# A nanobody against ferrous iron transport protein A

The starting design is a 124-residue nanobody that lays its CDR3 along a strand of its target, ferrous iron transport protein A from an Anaerolineaceae bacterium. Nothing here is measured: all structures and effects on binding are computed.

Target sequence: MQQELKPLSDLVNGTHALIHHFSGGKEFKNRLLVLGFTIGAEVVVWQNFGSGPIIIAVKDSHVALGRGEAKKVIAEVLNKR

Starting design: QVQLVESGGGLVQPGGSLRLSCAASGFTVSTYDVAWFRQAPGKEREGVSWLSSSDGSTTYVDSVKDRFTISRHNANNTVYLQMNMLKPEDTAIYYCAAARVTYGGGIYPATLYWGQGTQVTVSS

Computed backbone of the complex, before any changes:
């Protein structure tokens, strides 16, 4: 059974996921790494209204991503309550 | 200077209703995305309901959909959460939150404001 991989921009509010990979370039990856988006890190979608910025809870902080940026972060969806 | 103050929590029987209020001061609530979160004993804080500042659209977590309604009353700068058909599993501290909306691309730390919380207990 294949795990469900989705860009962060497609995840609904409250979704838990593990960072799987990035489809952006080196500078993009480095910026996300500084903010805690390491491969395998657990994140929670704090806010995604389908338009405007997406707010992700990662480690001890909240990070806002533009939708274009969020499309480049691919995560494995978890079934957490 | 920004402050969110929740009220309206209490003890209620299963199947009952309760309305939570979140009074905002130091900013105009209609210009922020607002949300309700809750934290049950022994669990992580989870989002419950969201209200977009841009178009007024609402979103709910599946477990409360069709039972809870988020609304905003701009005249008194207050956000509400109407909770109907309450269940024991809705027992939690409920927090009001507001997020400053920034339009455009980028990656940046988010600025959020939180209230102190109000206890809701659903028990017979």
């Amino acid at each position: 059974m294949q795990q469900e991989l989705k860009p962060l921009s497609d995840l609904v509010n409250g979704t838990h996921a593990l960072i799987h990979h990035f489809s952006g370039g080196k500078e993009f990856k480095n910026r996300l790494l500084v903010l805690g988006f390491t491969i395998g890190a657990e994140v929670v979608v704090w806010q995604n209204f389908g338009s405007g910025p997406i707010i992700i809870a990662v480690k001890d902080s909240h990070v806002a991503l533009g939708r274009g940026e969020a499309k480049k972060v691919i995560a494995e969806v978890l079934n957490k309550r | 200077q920004v402050q969110l103050v929740e009220s309206g929590g209490g003890l209620v029987q299963p199947g009952g209703s309760l309305r939570l209020s979140c009074a905002a001061s130091g900013f105009t609530v209609s210009t922020y995305d607002v949300a309700w979160f809750r934290q049950a004993p022994g669990k992580e804080r989870e989002g419950v309901s969201w209200l977009s500042s841009s178009d007024g659209s609402t979103t709910y977590v599946d477990s409360v959909k069709d039972r809870f309604t988020i609304s905003r009353h701009n005249a008194n700068n207050t956000v509400y959460l109407q909770m109907n058909m309450l269940k024991p599993e809705d027992t939690a501290i409920y927090y009001c939150a507001a997020a400053r909306v920034t339009y455009g691309g980028g990656i940046y730390p988010a600025t959020l404001y939180w209230g102190q919380g109000t206890q809701v207990t659903v028990s017979s």

Numbering is sequential along each chain, with no antibody scheme. The binder's G106, Y108 and A110 pair backbone to backbone with the target's G66, A64 and H62. Binder I107 sits among target F28, R31, L32, L65 and E69. Binder F37, A97, L112 and W114 surround target W46, while binder D33, W50 and S52 meet target F49. All edits are to the binder, each made on the current lead, the best design so far.

## CDR2 and the target's F49 loop

Step 1 is S52R, replacing a CDR2 serine that rests against target F49. Computationally, the binder carrying S52R binds more favorably than the starting design. The arginine keeps the F49 contact and adds a hydrogen bond to target S51, while binder V101 picks up target I55. Its long stem probably lets it lie along the ring and still reach a polar partner. This becomes the current lead.

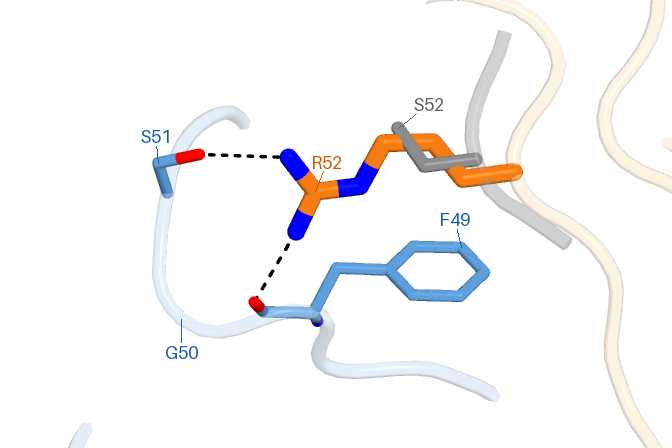
S52R beside target F49, G50 and S51, with the old side chain gray, the new one orange and target residues blue. Each close-up shows one of several predicted models, with close polar atoms joined by dashes; the text goes by what most predictions agree on, which may be fewer bonds.

Step 2, R52Y, puts an aromatic ring where arginine spans target F49 and S51. The edit seems to diminish predicted affinity sharply. The variant has no reliable placement on the target, so its contacts are unknown. A rigid ring may not fit where a flexible chain does. R52 stays.

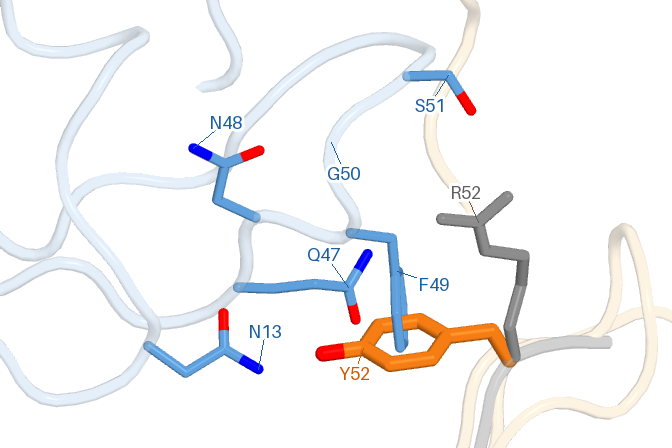
R52Y laid onto the earlier design's pose, near target N13, Q47, F49 and S51.

## CDR3 over the target's strands

Step 3 is L112V, shortening a side chain that touches target W46 and H62. It would seem that L112V leaves modelled affinity higher. Valine meets the same residues, so the contacts alone do not explain the gain; its beta-branched shape may suit an extended backbone here. The edit is carried forward.

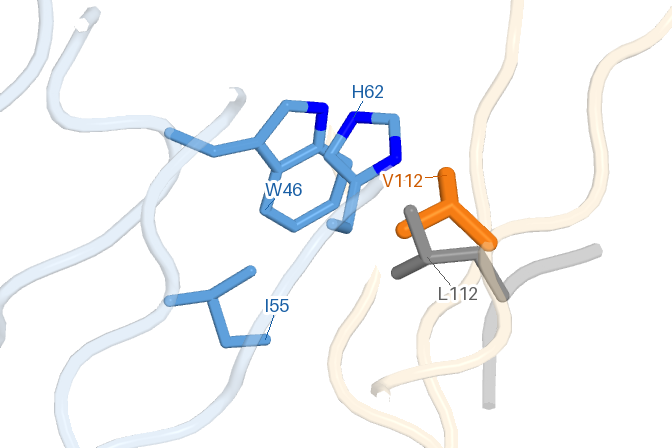
L112V with target W46, I55 and H62.

Step 4, A110V, enlarges an alanine that pairs with the backbone of target H62 and, in the current lead, contacts H62 and V63. With A110V, the predicted association improves greatly. The backbone bond remains, and valine lies against target H62 and A64. Elsewhere, binder T59 gains target F49 and binder I107 loses target L65. Valine favors strand geometry and offers more nonpolar surface, either of which could reinforce the pairing. V110 joins the current lead.

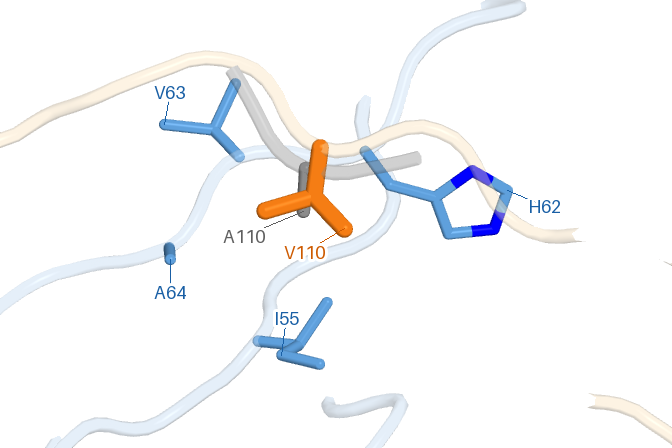
A110V with target I55, H62, V63 and A64.

## Around the target's Q47, F49 and P53

Step 5 is L51V, at a CDR2 leucine that only grazes target F49. Judged against the current lead, the variant's computed hold is neither firmer nor looser. Valine grazes the same ring, suggesting that neither side chain contributes much directly. L51 stays.

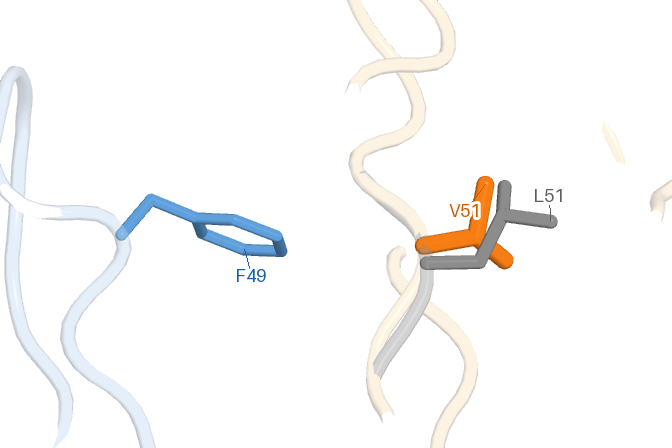
L51V near target F49.

Step 6, D33S, changes a CDR1 aspartate that both hydrogen-bonds to target Q47 and nestles against it. Computationally, this binder binds less favorably than the current lead. Serine keeps a hydrogen bond but loses the close packing, and binder W50 also loses Q47, although binder I107 regains target L65. The larger aspartate may help seat Q47 between the binder's loops. D33 is retained.

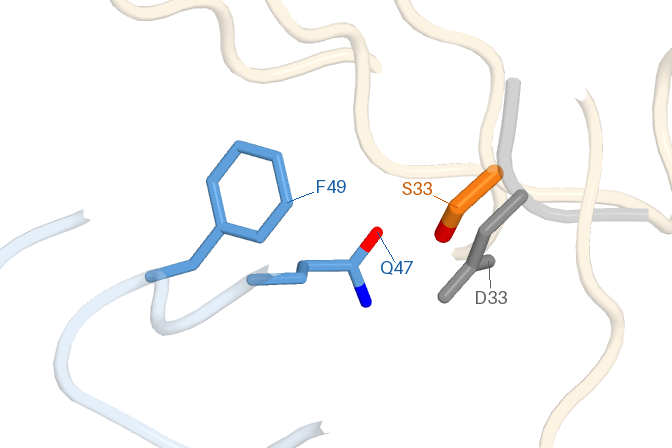
D33S with target Q47 and F49.

Step 7 is S57A + Y103R + G104D. In CDR2, S57 brushes target F49; in CDR3, Y103 and G104 have no consistent target contact. The combination seems to enhance predicted affinity. A57 now settles against F49, R103 skims target P53, and D104 lightly touches target G52, P53, G66 and R67. Closer packing on F49 or the altered CDR3 loop could be responsible, but this step cannot separate them. All three edits enter the current lead.

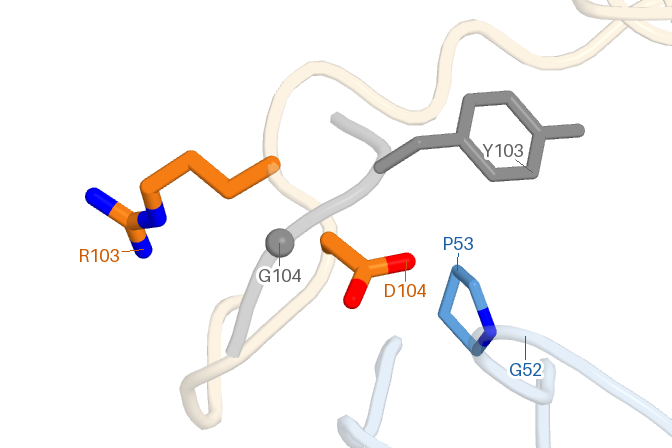
Y103R + G104D near target G52 and P53.

Step 8, A57F, places a ring where alanine meets target F49. It would seem that computed affinity stays about where it was. Phenylalanine also contacts F49 and finds no new partner, so the extra bulk is apparently tolerated without being useful. A57 stays.

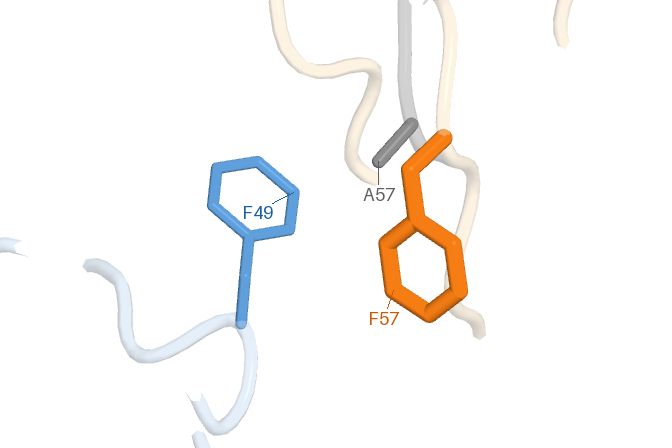
A57F beside target F49.

## The target's strand face and neighboring loops

Step 9 is V112I, adding a carbon to the valine against target W46 and H62. With V112I, the modelled association seems to hold. Isoleucine keeps both contacts. It matches valine where its isomer leucine falls short, which suggests that branching near the backbone matters more than size. The current lead keeps V112.

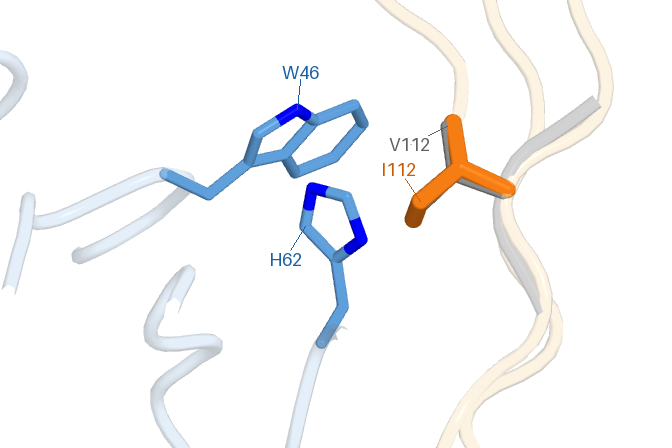
V112I with target W46 and H62.

Step 10 is R52K + D104E + Y108S. R52 lies on target F49 and now bonds to both the side chain and backbone of target S51. D104 brushes target G52, P53, G66 and R67, and Y108 both packs and pairs with target A64. Judged against the current lead, this variant's predicted hold is looser.

K52 keeps F49 and the S51 side chain but loses the bond to its backbone. E104 no longer reaches R67, and S108 retains only the backbone pairing. Binder A57 and T59 leave F49 and binder E44 loses a hydrogen bond to target H16, while binder V101 and I107 gain target A64 and L65, respectively. The losses at 52 and 108 are plausible causes, though no edit is isolated. None is kept.

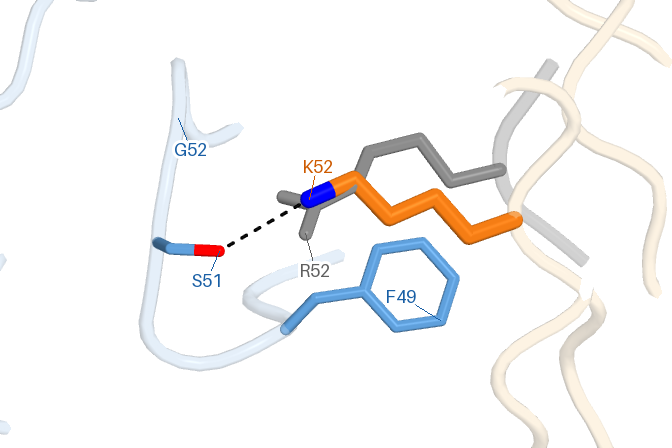
R52K with target F49, S51 and G52.

Step 11, V112N, puts a polar amide in place of the valine touching target W46 and H62. Computationally, the binder carrying V112N binds far less favorably than the current lead. Asparagine keeps both contacts and even hydrogen-bonds to H62, but W46 loses binder W114 while gaining binder A35. The new bond probably cannot repay the cost of stripping water from an amide beside these rings. V112 stays.

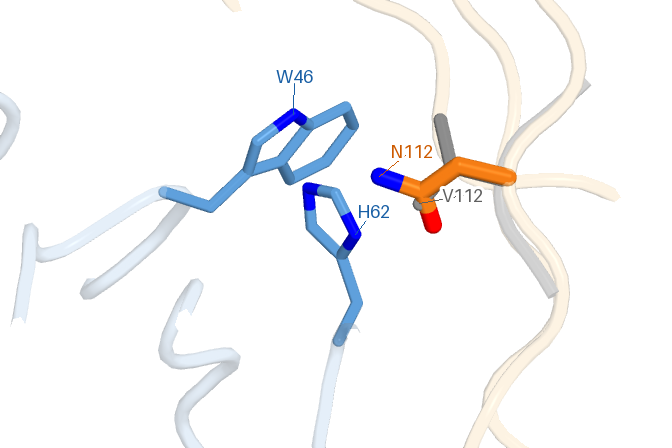
V112N with target W46 and H62.

## The CDR3 tip and the target's helices

Step 12, D104R, reverses the charge of a residue in glancing contact with target G52, P53, G66 and R67. D104R seems to leave predicted affinity intact. Arginine still brushes P53, G66 and R67, and its tolerance argues against an important attraction between D104 and the target's R67. The current lead is unchanged.

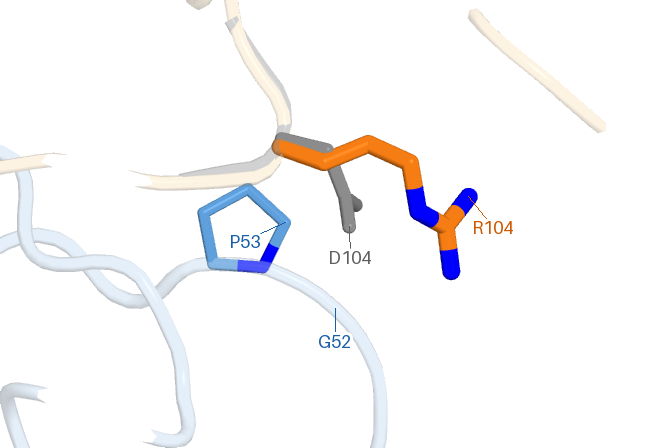
D104R near target G52 and P53.

Step 13 is G105N, giving a side chain to a glycine that skims target G66 and E69. It would seem that G105N leaves modelled affinity where it was. Asparagine makes the same faint contacts, and binder I107 adds target L35. There appears to be room here but little to gain, and G105 stays.

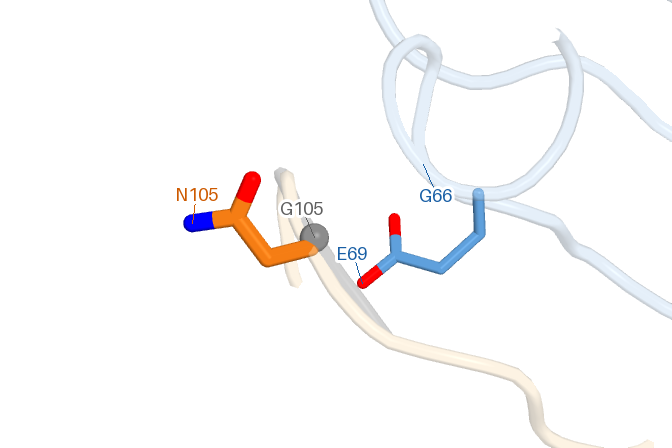
G105N near target G66 and E69.

Step 14, D104A, removes the acidic group from the residue bordering target G52, P53, G66 and R67. With D104A, the computed association seems to hold. Alanine lightly touches all but G52, and the bond from binder E44 to target H16 disappears. Neither that bond nor a charge at 104 looks essential. D104 remains in the current lead.

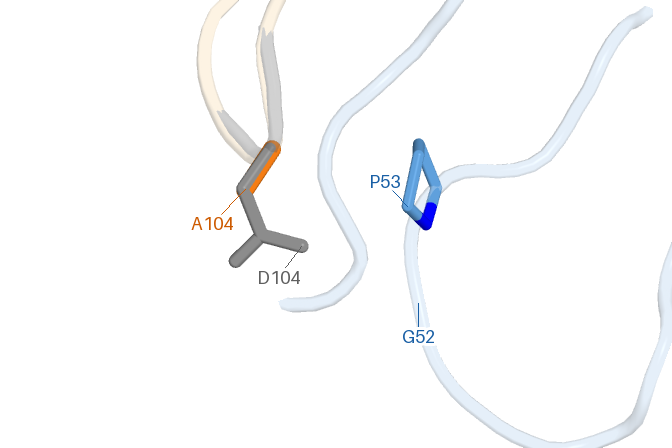
D104A near target G52 and P53.

Step 15 is I107R. The isoleucine sits among the target's helical residues F28, R31, L32 and E69, and its backbone hydrogen-bonds to R31. Judged against the current lead, the variant's predicted hold is much looser. Arginine rests on R31 alone and the binder shifts. Its G106 loses the pairing with target G66, and its A57 and T59 leave target F49. Binder V101 gains target A64, and binder Y108 gains target P53 and G66. A positive charge probably fits poorly in a largely nonpolar site flanked by another arginine. I107 stays.

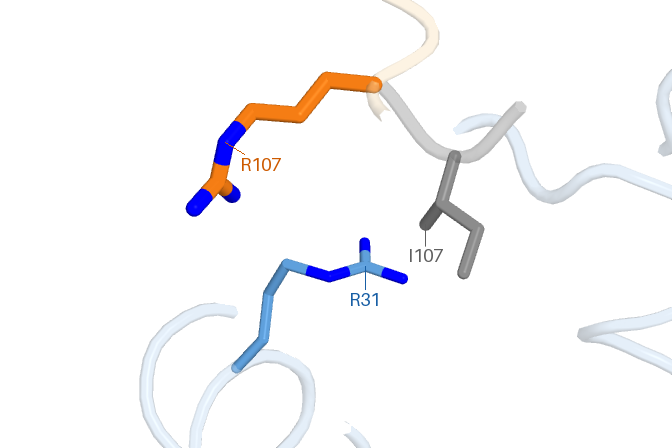
I107R beside target R31, with the old binder laid onto the new pose.

Step 16, P109H, replaces a proline that contacts target L35 and lies between the strand-pairing binder residues Y108 and V110. Computationally, this binder binds far less favorably than the current lead. Histidine merely grazes target A64, and the binder shifts again, gaining the same V101 and Y108 contacts as with I107R. Binder G106, A57 and E44 lose target G66, F49 and H16, respectively. Proline likely fixes the shape of CDR3 as well as supplying nonpolar contact. P109 is retained.

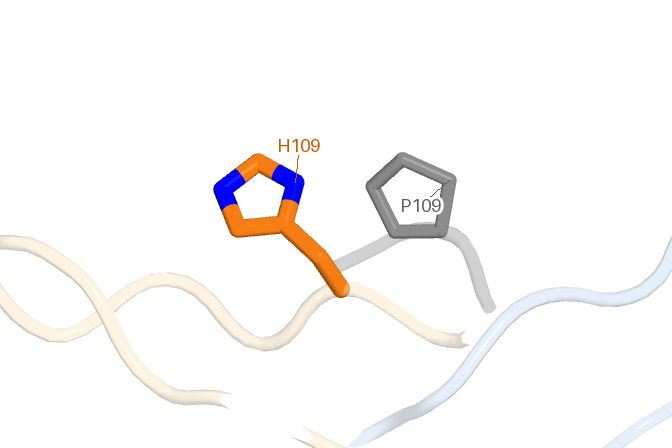
P109H, with the old binder laid onto the new pose.

## CDR2 and the length of CDR3

Step 17 is R52Q + G106H + V112N. R52 engages target F49 and S51, the G106 backbone bonds to target G66 and E69, and V112 meets target W46 and H62. The combination seems to diminish predicted affinity severely, and no dependable bound arrangement emerges. V112N is already very costly alone, so the parts played by the other two edits cannot be read. None is carried forward.

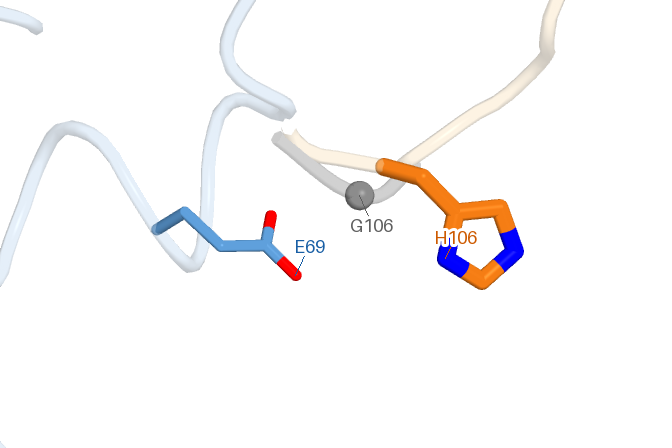
G106H near target E69.

Step 18, R100Y, changes a CDR3 arginine with no lasting contact with the target. It would seem that R100Y leaves expected affinity about the same. Tyrosine finds no regular partner either, which probably explains the indifference. R100 stays.

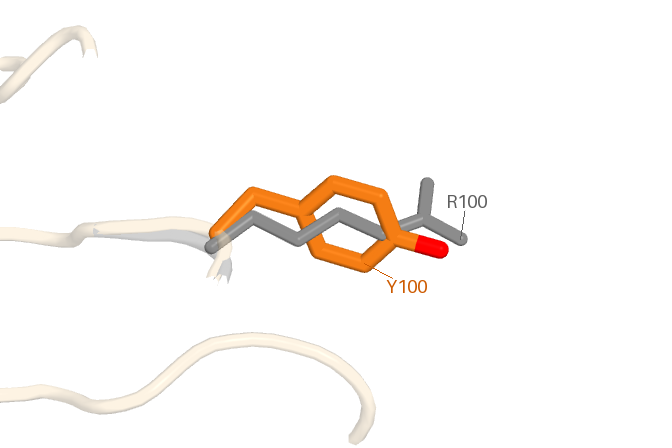
R100Y in close-up, with no target residue near enough to be drawn.

Step 19 is V112H, offering a polar ring where valine touches target W46 and H62. With V112H, the modelled association seems to deteriorate. Histidine keeps H62 but loses W46, which again gains binder A35 and loses binder W114. As with asparagine, a polar side chain appears to disturb the nonpolar cluster around W46. V112 stays.

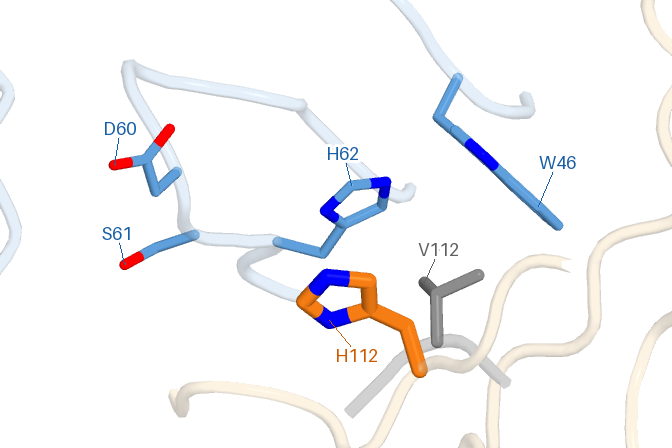
V112H with target W46, D60, S61 and H62.

## The whole interface

The best design is the one reached in step 7, carrying S52R + S57A + Y103R + G104D + A110V + L112V. It is predicted to bind far better than the starting design, and its interface is modelled with confidence.

Final design: QVQLVESGGGLVQPGGSLRLSCAASGFTVSTYDVAWFRQAPGKEREGVSWLRSSDGATTYVDSVKDRFTISRHNANNTVYLQMNMLKPEDTAIYYCAAARVTRDGGIYPVTVYWGQGTQVTVSS

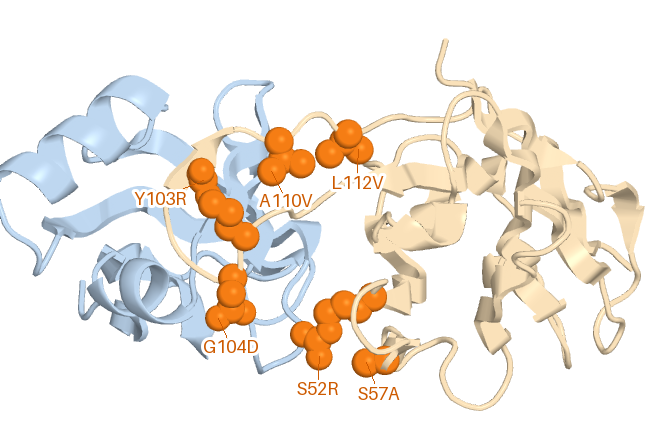
The final complex, with the target pale blue, the binder pale orange and side chains that differ from the start as orange spheres.

The predictions favor a CDR3 that pairs its backbone with target H62, A64 and G66 and covers the strand face with compact, beta-branched, nonpolar side chains. Valine at binder 110 gives the largest gain. At binder 112, against target W46 and H62, valine or isoleucine is preferred to leucine. Toward the target's helices, the predictions favor keeping the binder's nonpolar I107 and rigid P109. Near the target's F49 loop, they favor arginine at binder 52, reaching target S51, and aspartate over serine at binder 33, facing target Q47.

The edits to avoid, by the same predictions, are polar residues at binder 112, even with an added hydrogen bond, along with arginine at 107, histidine at 109 and tyrosine at 52. Binder positions 51, 57, 100, 104 and 105 accept the single edits tried with little computed change, so they appear to offer room for variation around the residues that carry the interface.